Target: Phosphopantetheine-containing protein, from Actinomycetes

Target sequence: MAVYEGAVAQVWADVIGVDVSEVDTVTSFFDVGGNSFLLIKLVDELNSVLGIETDIVALLEYSTIEEFVAHCNSRLDRAESEPA

Starting binder sequence: SAIKQFQINIIIIIIPALIEYLESKKGKKVSDRFIKKIHDVLKFLFNEVKNVIDNEDDNEEIAKEYDDVSKSDDLDDMIKFLEFLLDILKKQQ

Folding the sequences together gives this model.
């Protein structure tokens, strides 16, 4: 299943406690006032809501929504094409 | 408190992962955007550690080390700061 910016932005907004219209897809999670608890919650919500396998390191490297979405879709494409 | 200890445990997990990540970037060409991302993460961790450390001498030292690293683009300086934070946090356990 493809990962969409709108879906990730909604999870991000819910975790931070802002309206999704206030979320900038090119601003780092670490720049918008998140904390370590919210970071763990974000990882958990992304995995549960979007059905993906992400972790803290992925968010450190791909810390904006735009970067994170591109990363997830790259991984999903590889995982779907590989044998079980 | 249980919440404070939970935050300490989370930060103790985050810091080694970030150190390993930065070590993987040593010797490679890194962009100004990458450096800014790391500074944002260091600022995030600095604020988190300040919130969980009660010792005034430790907090003063943390602020001094953060001020130094915030002016540096050297990945080794960033790694040293992270190792310093990790040592401080492990004393709290």
């Amino acid at each position: 299943m493809a990962v969409y910016e709108g879906a990730v932005a909604q999870v991000w907004a819910d975790v931070i406690g802002v309206d999704v219209s206030e979320v900038d897809t090119v601003t780092s999670f670490f720049d918008v006032g998140g904390n370590s608890f919210l970071l763990i919650k974000l990882v958990d919500e992304l995995n549960s809501v979007l059905g993906i396998e992400t972790d803290i390191v992925a968010l450190l490297e791909y810390s904006t929504i735009e970067e994170f979405v591109a990363h997830c879709n790259s991984r999903l494409d590889r995982a779907e094409s590989e044998p079980a | 408190s249980a919440i404070k200890q939970f935050q300490i445990n989370i930060i103790i997990i985050i810091i080694p992962a970030l150190i390993e990540y930065l070590e993987s970037k040593k010797g490679k060409k890194v962009s100004d955007r990458f450096i800014k991302k790391i500074h944002d993460v260091l600022k995030f961790l600095f604020n988190e550690v300040k919130n969980v450390i009660d010792n005034e001498d430790d907090n003063e030292e943390i602020a001094k080390e953060y001020d130094d690293v915030s002016k540096s683009d050297d990945l080794d300086d960033m790694i040293k700061f992270l190792e310093f934070l990790l040592d401080i946090l492990k004393k709290q356990q």

Both the structures and the outcomes below are computed, not measured: each effect is read from a predicted complex and scored at its binding interface.

## Mutant 1: Ile10 to Leu, Asp40 to Met

Ile10 to Leu and Asp40 to Met, made together, are predicted to be neutral, so the current lead remains the starting design. Position 10, on the binder's first helix, packs against target Ser36, Phe37 and Ile40 with either side chain. On the second helix, Asp40 sits near target Asp31, an unfavorable pairing of like charges. Met40 removes it and packs on target Ser28 and Phe30 instead. Meanwhile binder Phe44 loses its packing on Ser36. The small gains and losses may simply cancel.

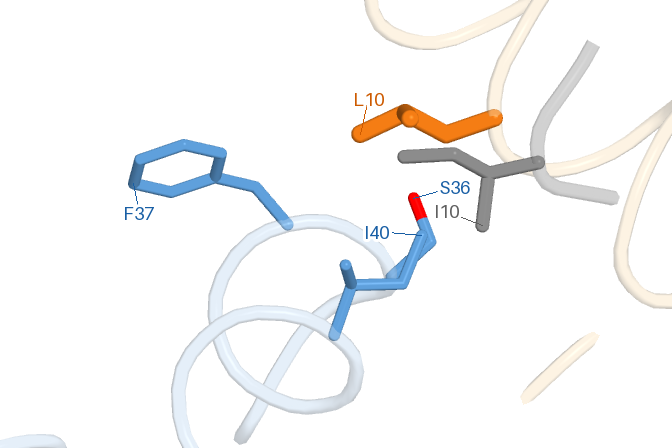
Close-up of Ile10 to Leu, with the old side chain in gray, the new one in orange and target residues Ser36, Phe37 and Ile40 in blue. In every panel, a dashed line is a polar contact in that particular model; the description keeps to bonds found in a majority of the models.

## Mutant 2: Asp40 to Arg, Asn47 to Lys

With Asp40 to Arg and Asn47 to Lys, the modelled interaction is essentially unchanged, and neither replacement is kept. Arg40 turns the repulsion at target Asp31 into an attraction: it packs on that residue and forms a salt bridge with it. Position 47, also on the second helix, has no lasting target contact as Asn or as Lys. The new salt bridge would suggest a gain, and the contacts do not explain why none appears.

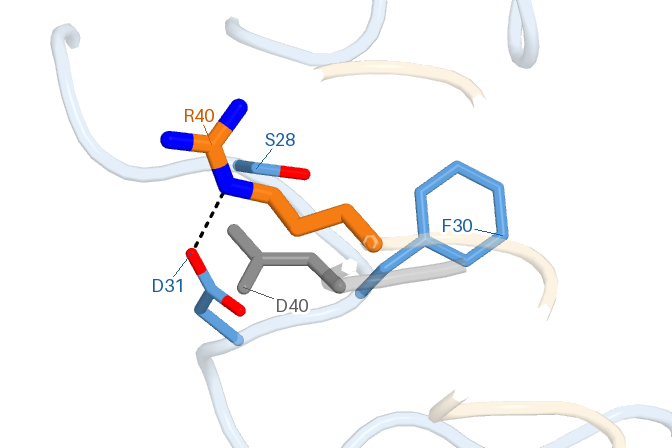
Close-up of Asp40 to Arg, with target residues Ser28, Phe30 and Asp31.

## Mutant 3: Leu18 to His

The single replacement Leu18 to His comes out behind in the prediction, and the current lead stays as it was. Leu18 lies on the first helix and packs on target Leu60, one greasy side chain against another. With His there, the model no longer places the residue reliably against the target. A likely reason is polarity: histidine is more polar than leucine and a poorer partner for Leu60.

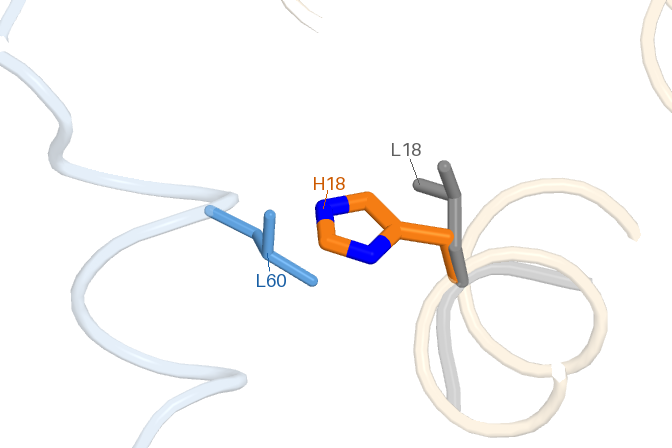
Close-up of Leu18 to His, laid onto the earlier design's pose, with target residue Leu60.

## Mutant 4: Ile10 to Ala

Ile10 to Ala, made alone, is predicted to be beneficial and becomes part of the current lead. Ala10 still packs on target Ser36 and Phe37 but gives up Ile40. Its neighbors on the first helix take over: Ile13 now packs on Ile40, and Ile14 on both Leu39 and Ile40. Asp40 is also no longer modelled close to target Asp31. The smaller side chain probably leaves room for the helix to settle so that more of its greasy residues reach the target.

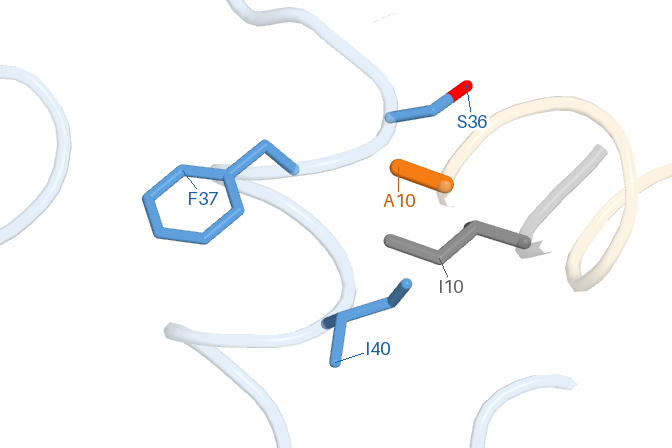
Close-up of Ile10 to Ala, with target residues Ser36, Phe37 and Ile40.

## Mutant 5: Leu18 to Tyr, Asn47 to Arg

Leu18 to Tyr and Asn47 to Arg together give a predicted gain, and both are carried forward. Tyr18 keeps the packing on target Leu60 that Leu18 had, while Arg47 has no lasting target contact at this stage. Around them, Lys37 exchanges a hydrogen bond to the backbone of target Glu61 for packing on that residue, Val41 leaves Phe30, and Phe44 leaves Gly34. The listed contacts do not account for the gain, and the pair cannot be separated. Tyrosine's aromatic ring can at least stay on Leu60 despite its polar hydroxyl.

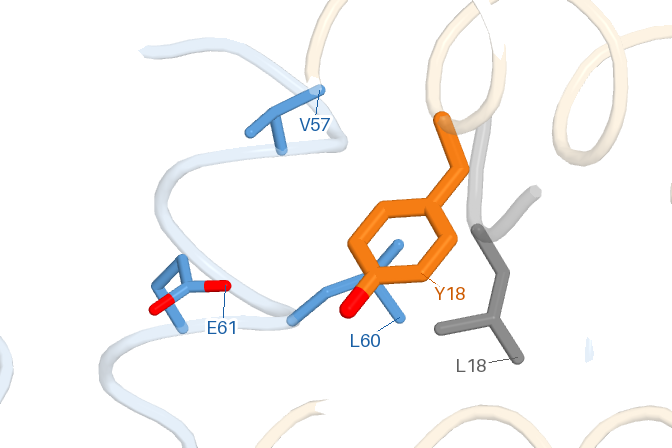
Close-up of Leu18 to Tyr, with target residues Val57, Leu60 and Glu61.

## Mutant 6: Ala10 to Val

Returning some bulk to position 10, Ala10 to Val is predicted to weaken binding, so Ala10 stays in the current lead. Val10 packs on target Ser36 and Ile40 but loses Phe37. The neighbors retreat too: Ile13 no longer packs on Ile40, and Ile14 loses both Leu39 and Ile40. This mirrors what Ala10 brought in, and suggests that a larger side chain here costs more contact along the helix than it adds.

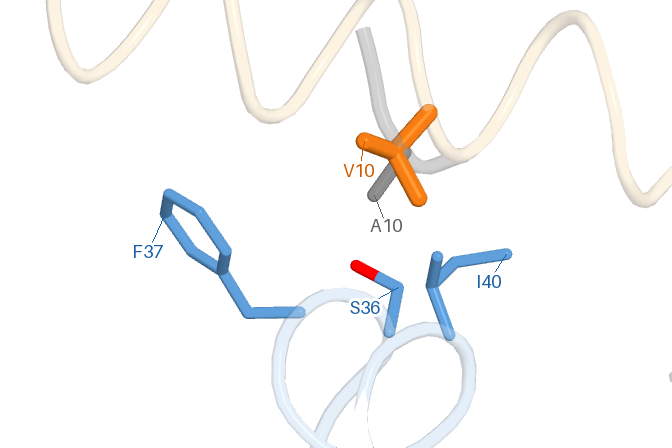
Close-up of Ala10 to Val, with target residues Ser36, Phe37 and Ile40.

## Mutant 7: Ala10 to Asn, Glu48 to Tyr

Ala10 to Asn combined with Glu48 to Tyr is predicted to be strongly deleterious, and neither is kept. In the current lead, Ala10 packs on target Ser36 and Phe37. Glu48, on the second helix, packs on Asn35 and hydrogen-bonds to both the side chain and the backbone of Ser36. In the mutant, neither position has a reliable placement against the target. Tyrosine lacks the carboxylate of Glu48, which may be part of the loss, but the two replacements cannot be told apart.

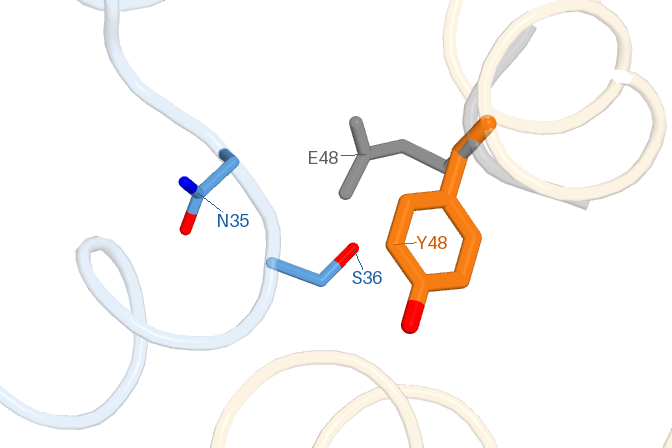
Close-up of Glu48 to Tyr, laid onto the earlier design's pose, with target residues Asn35 and Ser36.

## Mutant 8: Ile11 to Ala, Glu48 to Ala

Ile11 to Ala with Glu48 to Ala brings a large predicted loss, leaving the current lead unchanged. Ile11, on the first helix, only grazes target Ser36, whereas Glu48 holds Ser36 through hydrogen bonds and packs on Asn35. Once both are alanine, the model gives neither a dependable position at the interface. Alanine's side chain cannot hydrogen-bond, so the loss of Glu48 is a plausible contributor, though trimming Ile11 may matter as well.

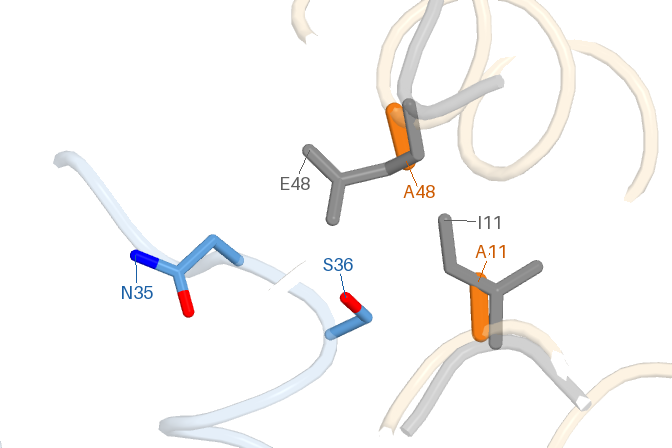
Close-up of Glu48 to Ala and Ile11 to Ala, with target residues Asn35 and Ser36.

## Mutant 9: Gln7 to Met, Glu48 to Asp

The pair Gln7 to Met and Glu48 to Asp comes out ahead in the prediction, and both join the current lead. Gln7, on the first helix, only brushes target Asn35; Met7 packs on Asn35 and Ser36. Asp48 keeps everything Glu48 had, namely packing on Asn35 and hydrogen bonds to the side chain and backbone of Ser36. Elsewhere, Lys37 hydrogen-bonds to the backbone of Glu61, and Phe44 reaches Leu39 and Leu60. The added contact from Met7 is one likely source of the gain, but Asp48 arrives with it.

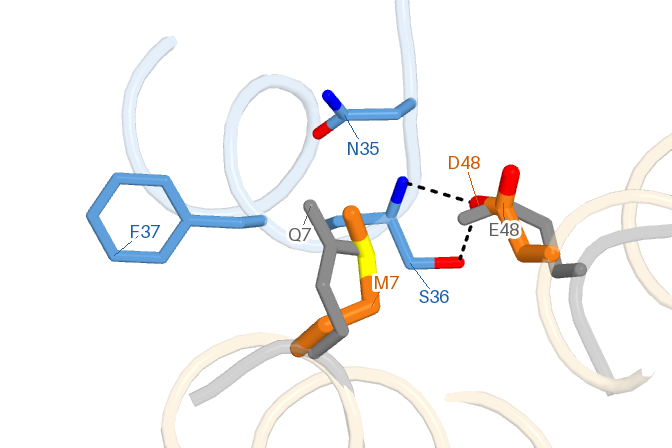
Close-up of Glu48 to Asp and Gln7 to Met, with target residues Asn35, Ser36 and Phe37.

## Mutant 10: Tyr21 to His

Tyr21 to His makes next to no difference in the prediction, and Tyr21 stays. This position, further along the first helix, packs on target Val57 and Glu61. His21 does the same and adds a hydrogen bond to Glu61. Both residues are aromatic rings with some polar character, which may be why they serve about equally well. The extra hydrogen bond brings no visible advantage.

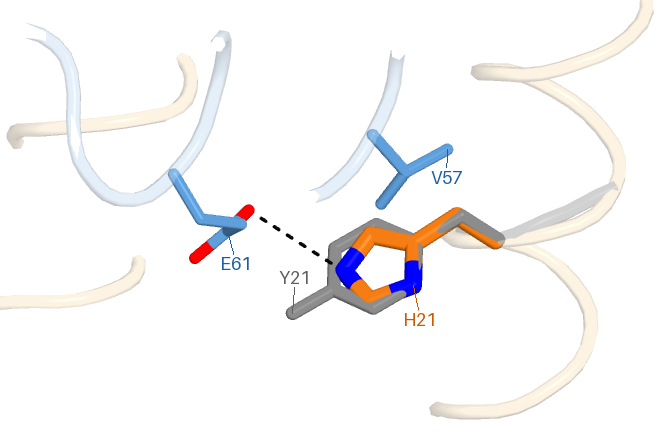
Close-up of Tyr21 to His, with target residues Val57 and Glu61.

## Mutant 11: Ala17 to Trp

For Ala17 to Trp, the modelled interaction gets weaker, and the replacement is dropped. Ala17 lies on the first helix at the margin of the contact, just touching target Val57. Trp17, though far larger, touches it no more firmly. Met7 gains packing on Phe37, but Lys37 loses its hydrogen bond to the backbone of Glu61 and Phe44 loses Leu39. The bulky ring may disturb its surroundings without earning a contact of its own.

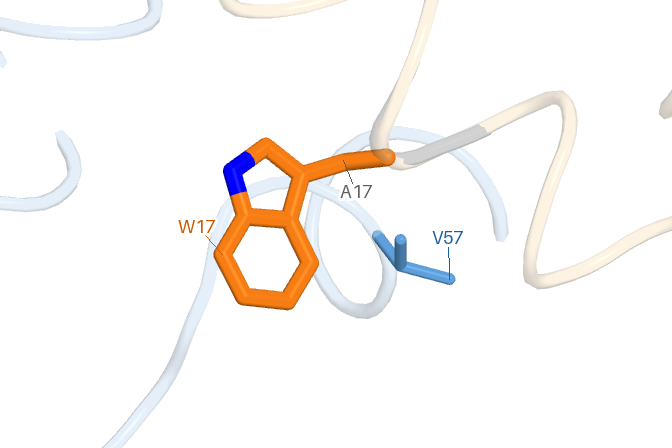
Close-up of Ala17 to Trp, with target residue Val57.

## Mutant 12: Met7 to Ser, Tyr21 to Ile

Met7 to Ser and Tyr21 to Ile together are predicted to weaken binding severely, and the current lead keeps Met7 and Tyr21. Met7 packs on target Asn35 and Ser36, while Ser7 has only a faint touch on Phe37. Ile21 holds Val57 but lets go of Glu61. Losses spread across the second helix: Lys37 gives up a hydrogen bond to Ser63, Phe44 its packing on Leu60, and Arg47 a hydrogen bond to the backbone of Gly34. Serine is small and polar, so it probably cannot replace Met7's packing; the share due to Ile21 is unknown.

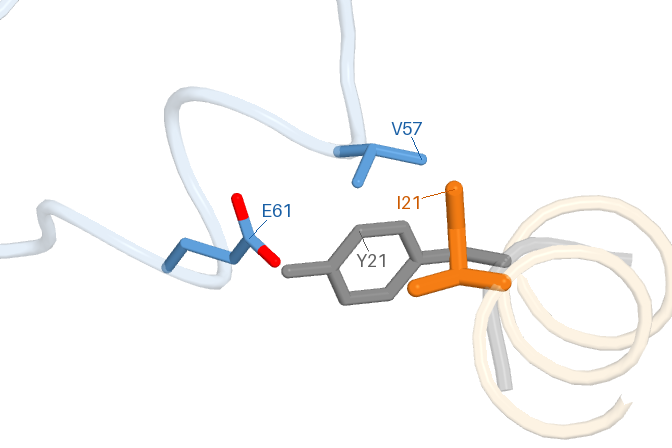
Close-up of Tyr21 to Ile, with target residues Val57 and Glu61.

## Mutant 13: Met7 to Lys

On its own, Met7 to Lys is predicted to be deleterious, and Met7 remains. Lys7 makes no lasting contact with the target, so the packing on Asn35 and Ser36 disappears, and Phe44 loses Leu39 as well. Lysine is long enough to reach, which suggests that length alone is not sufficient here and that its charge suits the site less than methionine's greasy side chain.

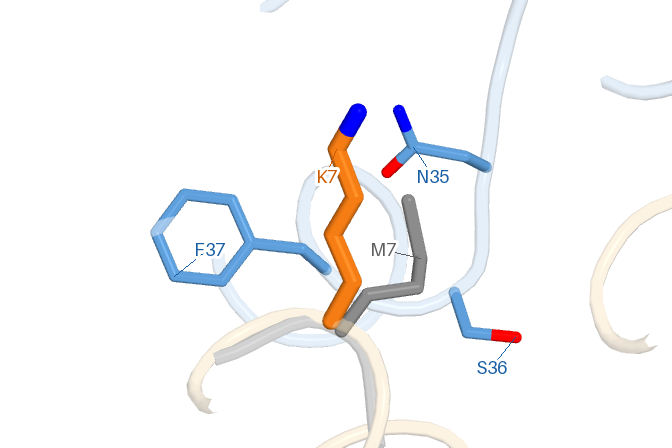
Close-up of Met7 to Lys, with target residues Asn35, Ser36 and Phe37.

## Mutant 14: Leu45 to Ala

Leu45 to Ala gives a predicted loss, so Leu45 is retained. On the second helix, Leu45 has only a marginal contact with target Ser36, and Ala45 has none that lasts. The neighbors shift both ways. Met7 gains Phe37, Tyr18 gains Ile56 and Tyr21 gains Leu60, but Lys37 loses its hydrogen bond to the backbone of Glu61, and Phe44 loses Leu39 and Leu60. The contacts do not settle the matter; the loss of greasy bulk may simply leave the second helix less well supported.

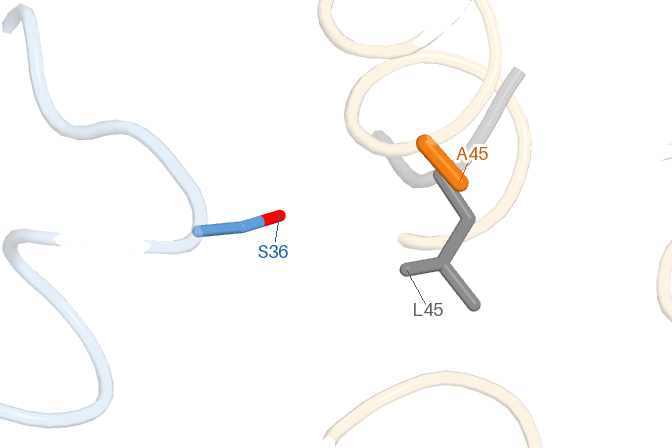
Close-up of Leu45 to Ala, with target residue Ser36.

## Mutant 15: Tyr21 to Ile, Phe34 to Ser

Tyr21 to Ile with Phe34 to Ser comes out behind the current lead, which is left as it is. Ile21 this time keeps both of Tyr21's partners, target Val57 and Glu61. Phe34, on the second helix, packs on Glu61, and Ser34 makes no steady contact. Met7 gains Phe37 and Lys25 forms a salt bridge with Glu61, while Lys37 loses its hydrogen bond to Ser63. Replacing a large aromatic with a small polar residue at 34 may explain the loss, but Ile21 cannot be cleared.

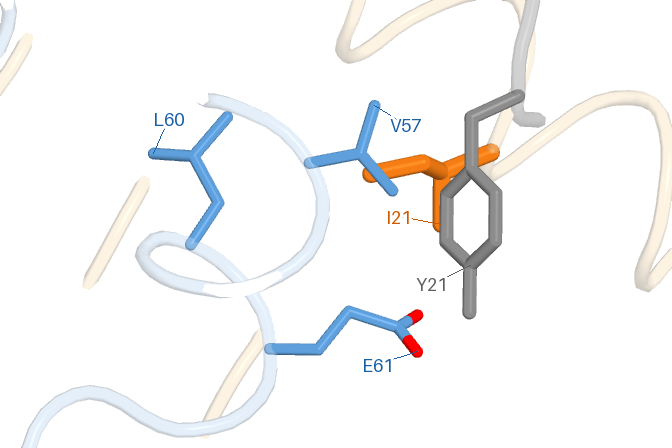
Close-up of Tyr21 to Ile, with target residues Val57, Leu60 and Glu61.

## Mutant 16: Lys37 to His, Phe44 to Leu

Lys37 to His and Phe44 to Leu are together predicted to be deleterious, and neither is adopted. Lys37, on the second helix, forms a salt bridge with target Glu67, hydrogen-bonds to Ser63 and to the backbone of Glu61, and packs on Glu61. His37 still packs there and hydrogen-bonds to the backbone of Leu60 and Glu61, but loses Ser63 and Glu67. Phe44 packs on Phe30, Asn35, Ser36, Leu39 and Leu60; Leu44 keeps only Phe30. Both sites lose contacts, which fits the result without dividing the blame.

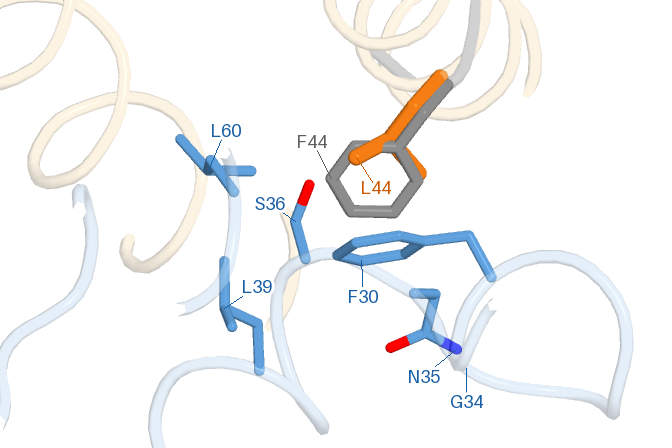
Close-up of Phe44 to Leu, with target residues Phe30, Gly34, Asn35, Ser36, Leu39 and Leu60.

## Mutant 17: Ile14 to Val, Phe44 to Tyr

Ile14 to Val and Phe44 to Tyr are jointly predicted to strengthen binding, and both enter the current lead. Val14, on the first helix, keeps target Leu39, Ile40 and Ile56 and gives up only Ser36. Tyr44 trades most of Phe44's wide packing for a tighter set: it packs on Phe30 and Asp31 and hydrogen-bonds to Asp31. Tyr18 gains a hydrogen bond to Glu61, and Met7 moves from Ser36 to Phe37. The new polar contacts with acidic residues may outweigh the lost packing, though the pair was not separated.

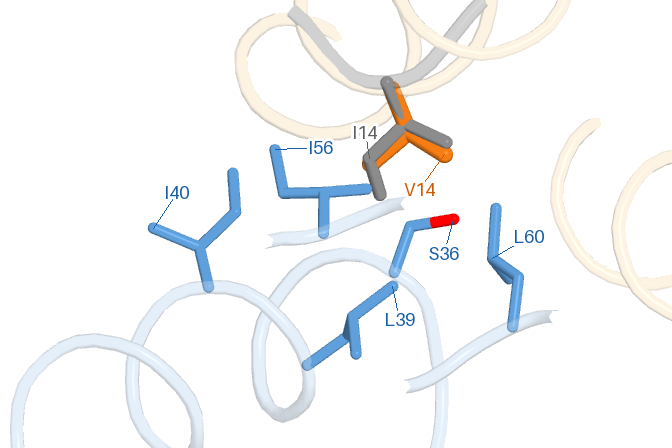
Close-up of Ile14 to Val, with target residues Ser36, Leu39, Ile40, Ile56 and Leu60.

## The final design

The last mutant is the best design overall, with a large predicted gain over the start. It carries Gln7 to Met, Ile10 to Ala, Ile14 to Val, Leu18 to Tyr, Phe44 to Tyr, Asn47 to Arg and Glu48 to Asp. In its modelled interface, Arg47 now hydrogen-bonds to the backbone of target Phe30 and Gly34.

Final binder sequence: SAIKQFMINAIIIVIPAYIEYLESKKGKKVSDRFIKKIHDVLKYLFRDVKNVIDNEDDNEEIAKEYDDVSKSDDLDDMIKFLEFLLDILKKQQ

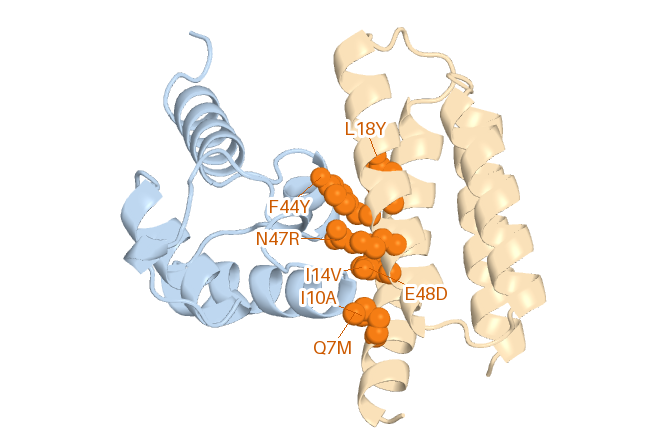
The whole final complex, with the target in pale blue, the binder in pale orange and the side chains that differ from the start as orange spheres.

## What this target wants from a binder

The predictions favor a first helix that lays modest, mostly greasy side chains on target Phe37, Leu39, Ile40 and Ile56. Position 10 is the clearest case: alanine beats isoleucine and valine in single replacements. Position 7 favors methionine; lysine alone is worse, and serine fails in a pair. At 18, a side chain that packs on Leu60 is favored: histidine loses, while tyrosine does well alongside another change. Position 21 accepts tyrosine or histidine, and isoleucine appears only in losing pairs.

On the second helix, position 48 favors a short acidic side chain that hydrogen-bonds to Ser36, since both pairs that remove the acid lose heavily. Lys37 suits acidic Glu67, and an aromatic at 44 seems preferable to leucine, though both lessons rest on paired changes. Position 40 tolerates aspartate, methionine or arginine in the pairs tried.

The predictions advise against bulk at positions 10 and 17, and against trimming Leu45, even though 17 and 45 hardly meet the target themselves.